User: The target is an RNA polymerase sigma-70 region 4 domain-containing protein.

Target sequence: MTYQEKMKWLGRYQAALSYQHMLEDEIEVLRSDAERVTTCMSGMPGRGGPNVDRLPRAVERIEKAQKKLAQQLDSCLETRMEVMHSIMALGDTAEQEVLRRRYVMGQSYTDIANAMGVVQRRVYQLHKAGVEKVELRS

Starting minibinder: SARARMIRRIFRTARRIPPDQREFEIMPAGDEFELSVFAAGSGGPLLSSRLDRAEAIEAQREAVRLERQ

The predicted pose of the binder on its target:
Amino acid sequence: MTYQEKMKWLGRYQAALSYQHMLEDEIEVLRSDAERVTTCMSGMPGRGGPNVDRLPRAVERIEKAQKKLAQQLDSCLETRMEVMHSIMALGDTAEQEVLRRRYVMGQSYTDIANAMGVVQRRVYQLHKAGVEKVELRS
Amino acid sequence: SARARMIRRIFRTARRIPPDQREFEIMPAGDEFELSVFAAGSGGPLLSSRLDRAEAIEAQREAVRLERQ
Repeated sequence: MTYQEKMKWLGRYQAALSYQHMLEDEIEVLRSDAERVTTCMSGMPGRGGPNVDRLPRAVERIEKAQKKLAQQLDSCLETRMEVMHSIMALGDTAEQEVLRRRYVMGQSYTDIANAMGVVQRRVYQLHKAGVEKVELRS
Repeated sequence: SARARMIRRIFRTARRIPPDQREFEIMPAGDEFELSVFAAGSGGPLLSSRLDRAEAIEAQREAVRLERQ
């Protein structure tokens, strides 16, 4: 695999986590919308027509999003473990720490430099060396 | 339960470690998983607990919440 392909593979946990957070936000919006539908129906009891179908549709959208989230939570758990497993196989502890902070904790290069007490150029050197050496494991 | 207590203790202990000095690890352990928390320089996990899959998903969500601090 090329250097860029390794970086993309290592980045799949943070990408999966971003999608998980988007699904969580979607569910929050759908629940808020369902609560508004319930309030509207309670204020107008006994009305027929299109509004009577809004609550079942709101519930269905929530359930569908919850199923997607459950699948994504499994995916995030598995990708975190796979990415960490490949990182932990590195022999150099400084390279290992940079990759863990970048690809598991989602830290910026600036944050990593501050946390490790090194200049940013050193973080880039460790990152490059670590990515070149990493053997991707699934 | 004793397992639920240990999981809560792991995260309570983790909150007392500076964020840049702690690490959470979730690893397969037979049919289940194992959660561990480490501090910089500890040489091994400070605390560990076995997790079923539902517990592992929730532990990962809590670990992410703390890692985003």

Reply: Each effect reflects how a model rates a predicted interface, so structures and outcomes alike are computed, not measured.

User: For the first step, estimate whether the binder mutation Arg16Ser improves, impairs or maintains binding.

Reply: It likely improves predicted binding, and the variant becomes the running best. Neither arginine nor serine at this spot in the binder's first helix holds steady contact with the target, so contacts don't explain the gain.

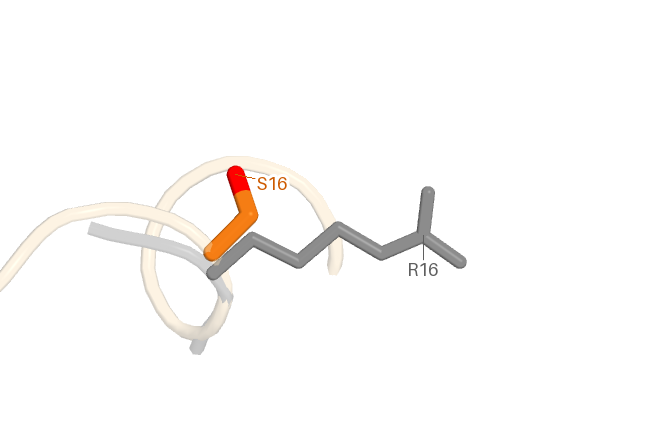
Arg16Ser, with the old side chain gray and the new one orange; target residues, otherwise blue, are too distant to appear. The close-ups each come from a single predicted structure, whose polar contacts are dashed; some don't hold up in repeat predictions, and the text doesn't count them.

User: Tag the variant that adds Arg8Glu as better, worse or a tie.

Reply: Worse by far, in the prediction. Arg8, also in the binder's first helix, has no lasting target contact, yet with glutamate the binder cannot be placed reliably. The charge reversal might disturb the binder itself, but that is a guess.

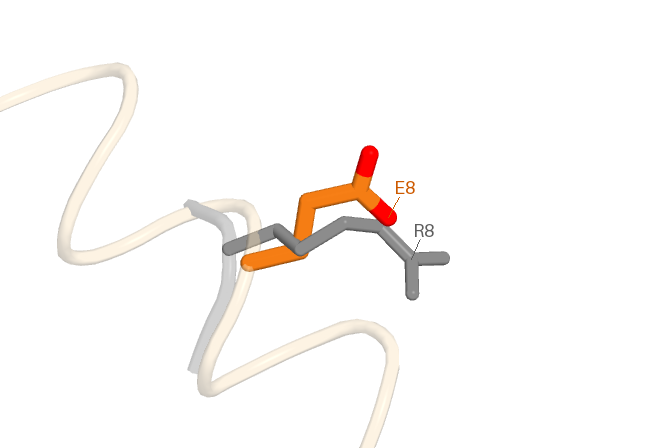
Arg8Glu, with no target residue near enough to draw.

User: Is Arg68Ser bad news for binding?

Reply: Yes, it is predicted to be very bad news. Arg68, near the end of the binder's second helix, only grazes target Gln14, Leu17 and His21. Serine leaves the docking uncertain, suggesting that a long side chain matters here despite the light contact.

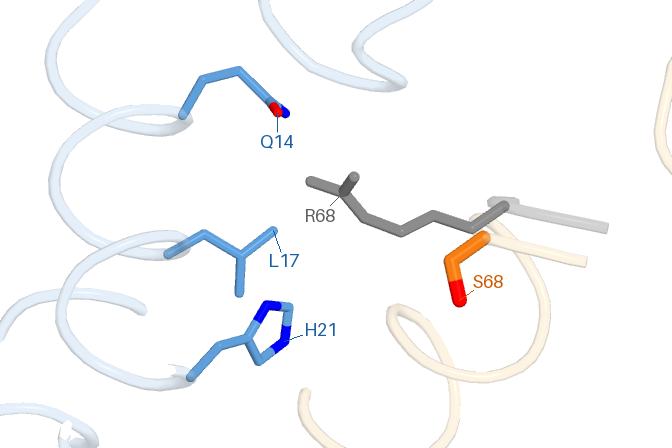
Arg68Ser beside target Gln14, Leu17 and His21.

User: Could Glu67Asp give the binder a tighter hold?

Reply: No, a much looser hold is expected. From the binder's second helix, Glu67 forms a salt bridge with target Arg80 and rests against Met105. The variant has no dependable placement, perhaps because aspartate, one carbon shorter, cannot bring its charge close enough.

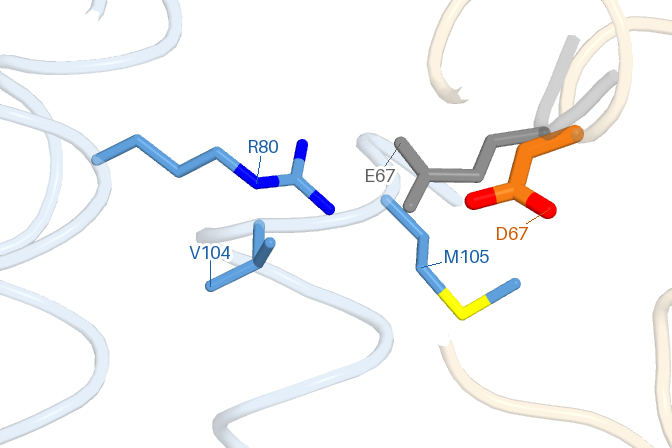
Glu67Asp overlaid on the earlier pose, with target Arg80, Val104 and Met105.

User: What's the binding outcome of Val64Met?

Reply: A large predicted reduction. Val64, in the binder's second helix, nestles against target Leu17, and with methionine no convincing complex emerges. Both are hydrophobic, so the longer side chain may simply not fit.

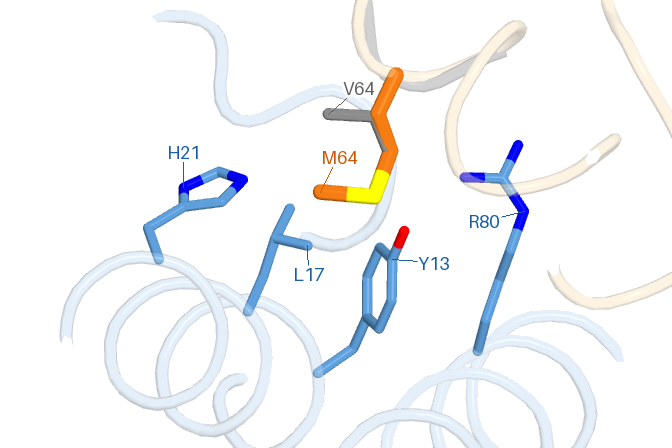
Val64Met overlaid on the earlier pose, with target Tyr13, Leu17, His21 and Arg80.

User: Is Phe24Tyr predicted to strengthen or weaken binding?

Reply: It is predicted to weaken it greatly. Phe24, on the binder's first strand, brushes target Arg80 and Met84, while the tyrosine variant finds no clear position. The added hydroxyl may lack room or a hydrogen-bond partner, though such faint contacts can't settle that.

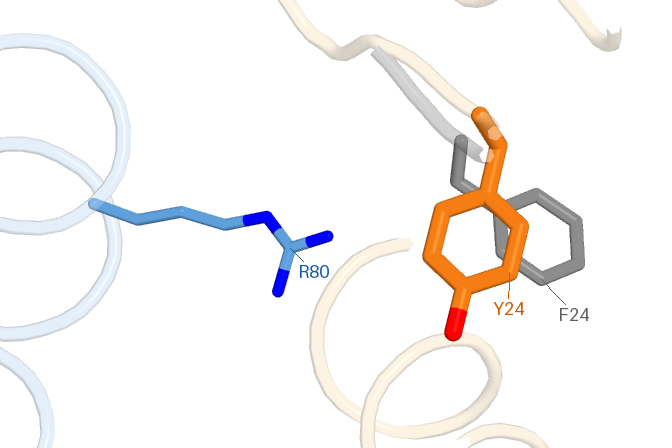
Phe24Tyr overlaid on the earlier pose, with target Arg80.

User: Estimate whether Phe33Tyr improves, impairs or maintains binding.

Reply: It likely impairs modelled binding. Either ring, on the binder's second strand, lies against target Leu77 and Met81. With the partners unchanged, a plausible cost is bringing a polar hydroxyl to a greasy patch.

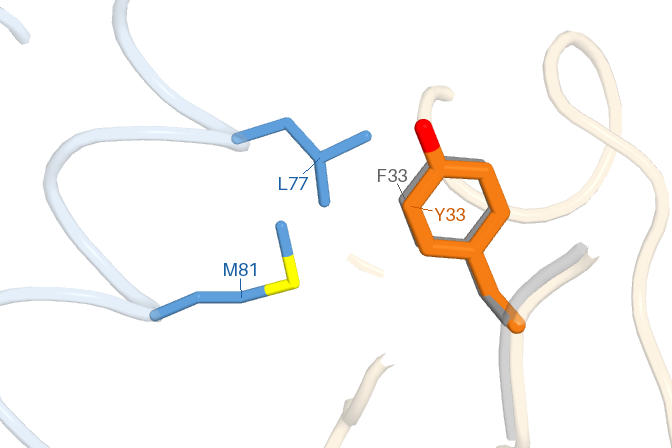
Phe33Tyr beside target Leu77 and Met81.

User: Tag Glu23Asp + Arg53Tyr as better, worse or a tie.

Reply: Much worse, as computed. Glu23, on the binder's first strand, leans on target Arg100 and pairs with its charge, while Arg53, in the binder's second helix, forms a salt bridge with target Asp74. Shortening one and neutralizing the other leaves no trustworthy arrangement, and either mutation could be responsible.

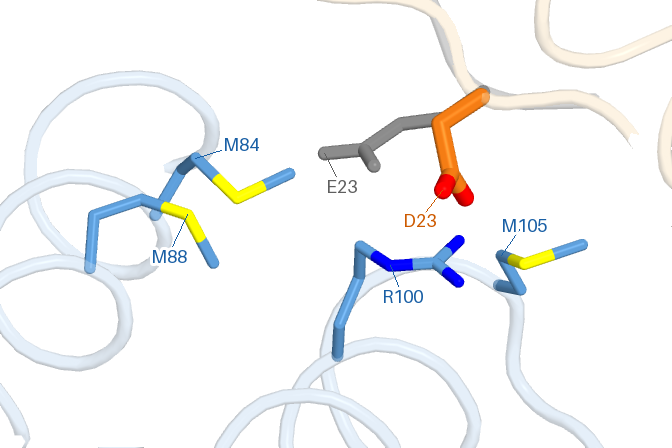
Glu23Asp overlaid on the earlier pose, with target Met84, Met88, Arg100 and Met105.

User: Would Arg61Ala be bad news for binding?

Reply: Yes, the predicted loss is large. Arg61, in the binder's second helix, makes a salt bridge with target Glu24 and lies along Leu73. Alanine offers neither charge nor reach, which probably explains why the binder's placement becomes uncertain.

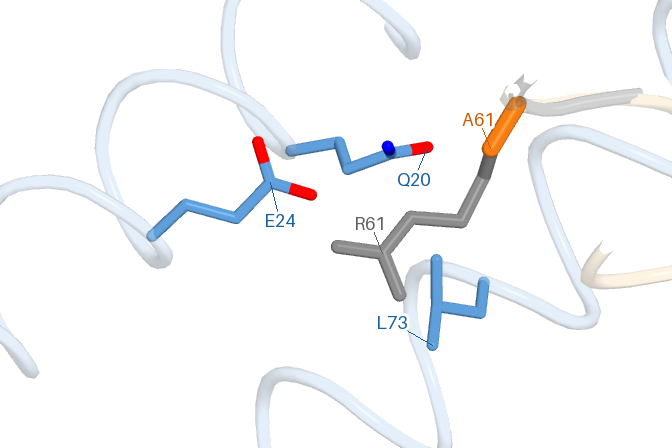
Arg61Ala overlaid on the earlier pose, with target Gln20, Glu24 and Leu73.

User: Could Phe33Met + Gln60Asp tighten the hold?

Reply: No, the modelled hold is far looser, with no reliable docking. Binder Phe33 covers target Leu77 and Met81, and Gln60, in the binder's second helix, hydrogen-bonds to target Tyr13. Losing the ring or burying a charge could each hurt, and this step doesn't separate them.

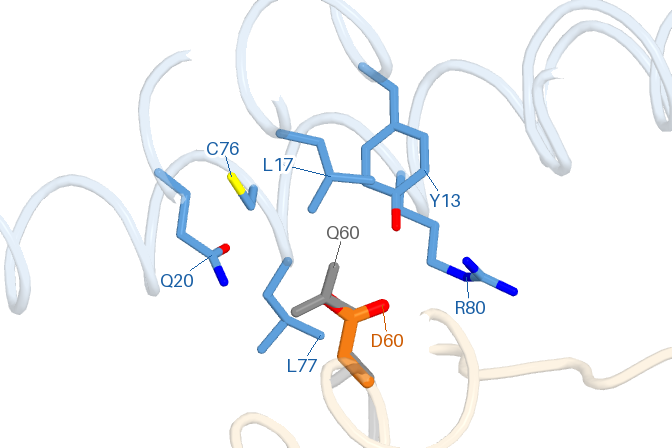
Gln60Asp overlaid on the earlier pose, with target residues including Tyr13, Cys76, Leu77 and Arg80.

User: What's the binding outcome of Glu23Val?

Reply: A large predicted improvement, so it joins Arg16Ser in the running best. Valine gives up the salt bridge with target Arg100 but still presses against that residue, and binder Phe24 gains a backbone hydrogen bond to target Arg80. Valine suits strands and can meet the nonpolar stem of an arginine, so it may seat this strand better.

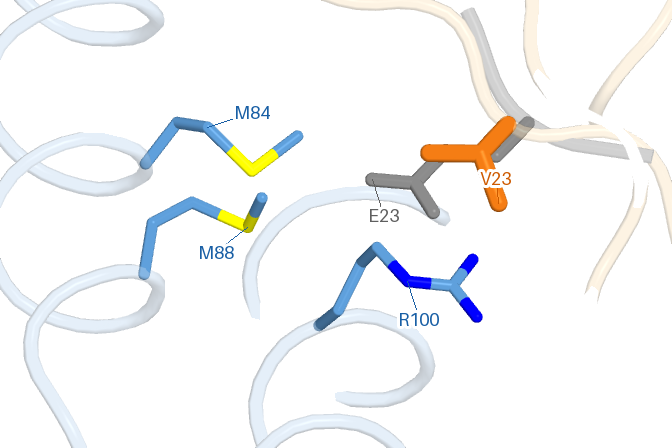
Glu23Val beside target Met84, Met88 and Arg100.

User: Is adding Ile26Asn predicted to strengthen or weaken binding?

Reply: It is predicted to weaken it sharply. Ile26, on the binder's first strand, sits against target Leu77. With asparagine the complex is poorly defined, probably because a polar amide makes a poor partner for leucine.

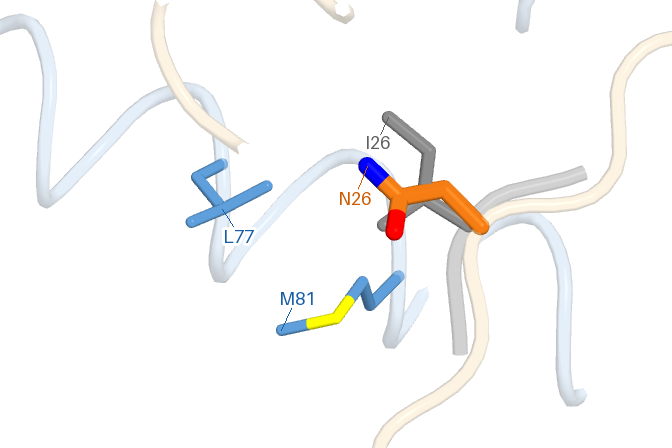
Ile26Asn overlaid on the earlier pose, with target Leu77 and Met81.

User: Estimate whether Arg12Glu + Glu67Asp improves, impairs or maintains binding.

Reply: It likely impairs predicted binding. Position 12, in the binder's first helix, has no stable target contact either way. Binder Asp67 still meets target Met105 but loses the salt bridge with Arg80, while Asp20, in a binder loop, gains one with target Arg101. The lost bridge fits the earlier Glu67Asp result, though Arg12Glu may contribute.

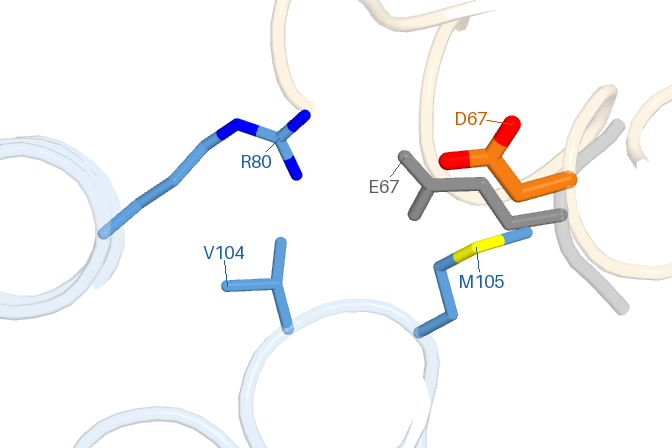
Glu67Asp beside target Arg80, Val104 and Met105.

User: Tag Arg22Phe as better, worse or a tie.

Reply: A predicted tie, so the running best stands. On the binder's first strand, arginine skims target Arg100 and phenylalanine skims Met105. Neither appears to add much.

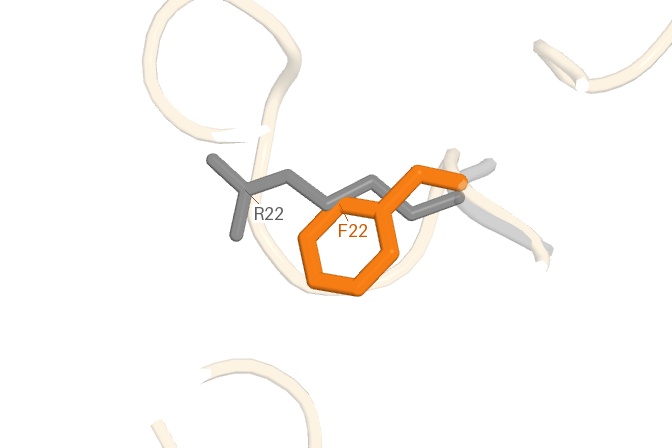
Arg22Phe, with no target residue near enough to draw.

User: Is Glu67Met bad news for binding?

Reply: Yes, expected binding falls steeply. Methionine keeps the contact with target Met105 but cannot form a salt bridge with Arg80. Together with the aspartate variants, this suggests the position needs both glutamate's charge and its length.

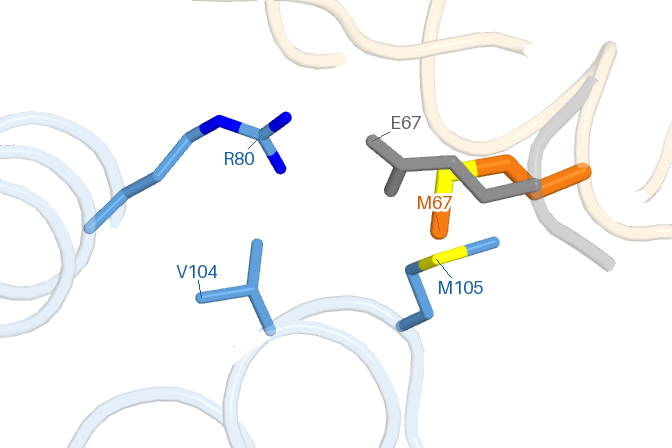
Glu67Met beside target Arg80, Val104 and Met105.

User: Could Gln60Asn + Ala63Val give a tighter hold?

Reply: Yes, a tighter hold is predicted, and both mutations enter the running best. In the binder's second helix, Asn60 loses glutamine's hydrogen bond to target Tyr13 and only lightly meets Tyr13, Cys76, Leu77 and Arg80. Binder position 63 grazes target Arg80 before and after. Elsewhere, binder Ile57 now rests on target Asp74, and binder Arg68 on target His21. The helix may settle more snugly, but neither mutation can be credited alone.

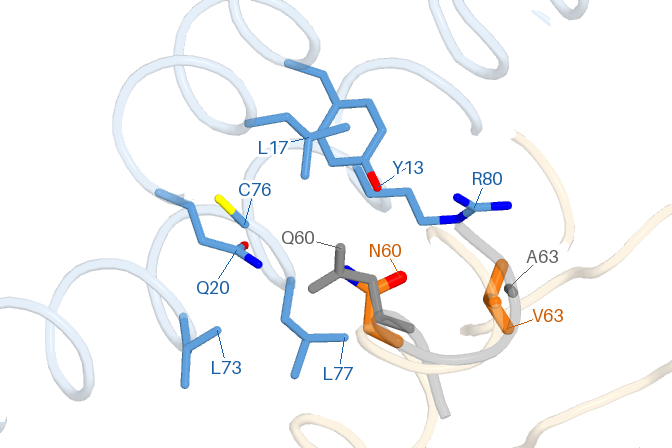
Gln60Asn + Ala63Val among target residues including Tyr13, Cys76, Leu77 and Arg80.

User: Which design is best overall?

Reply: The one carrying Arg16Ser + Glu23Val + Gln60Asn + Ala63Val. It is predicted to bind far better than the start, with a confidently modelled interface.

Final sequence: SARARMIRRIFRTARSIPPDQRVFEIMPAGDEFELSVFAAGSGGPLLSSRLDRAEAIEANREVVRLERQ

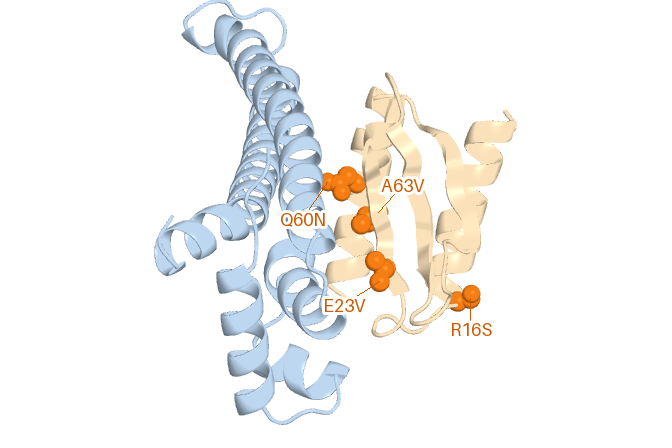
The final complex, with the target pale blue, the binder pale orange and the changed side chains as orange spheres.

User: What does this target want from a binder?

Reply: The predictions favor nonpolar side chains on the binder's strands: Ile26, Pro28 and Phe33 over the target's Leu77 and Met81 patch, and binder Val23 against target Arg100. Backbone hydrogen bonds link binder Asp20 and Phe24 to target Arg101 and Arg80, respectively.

Along the binder's second helix, they favor compact Val64 against target Leu17, with long charged residues nearby. Binder Arg61 pairs with target Glu24, binder Glu67 with target Arg80, and binder Arg68 with target His21. Binder Arg53 bridges target Asp74 and Glu78, though it is never changed alone, and binder Asn60 and Val63 are supported only as a pair.

In the binder, the predictions argue against adding polarity at 24, 26 or 33, lengthening 64, shortening 61, 67 or 68, or removing the charge at 67. They also prefer Ser16 and disfavor Glu8, so even positions without steady target contact deserve attention.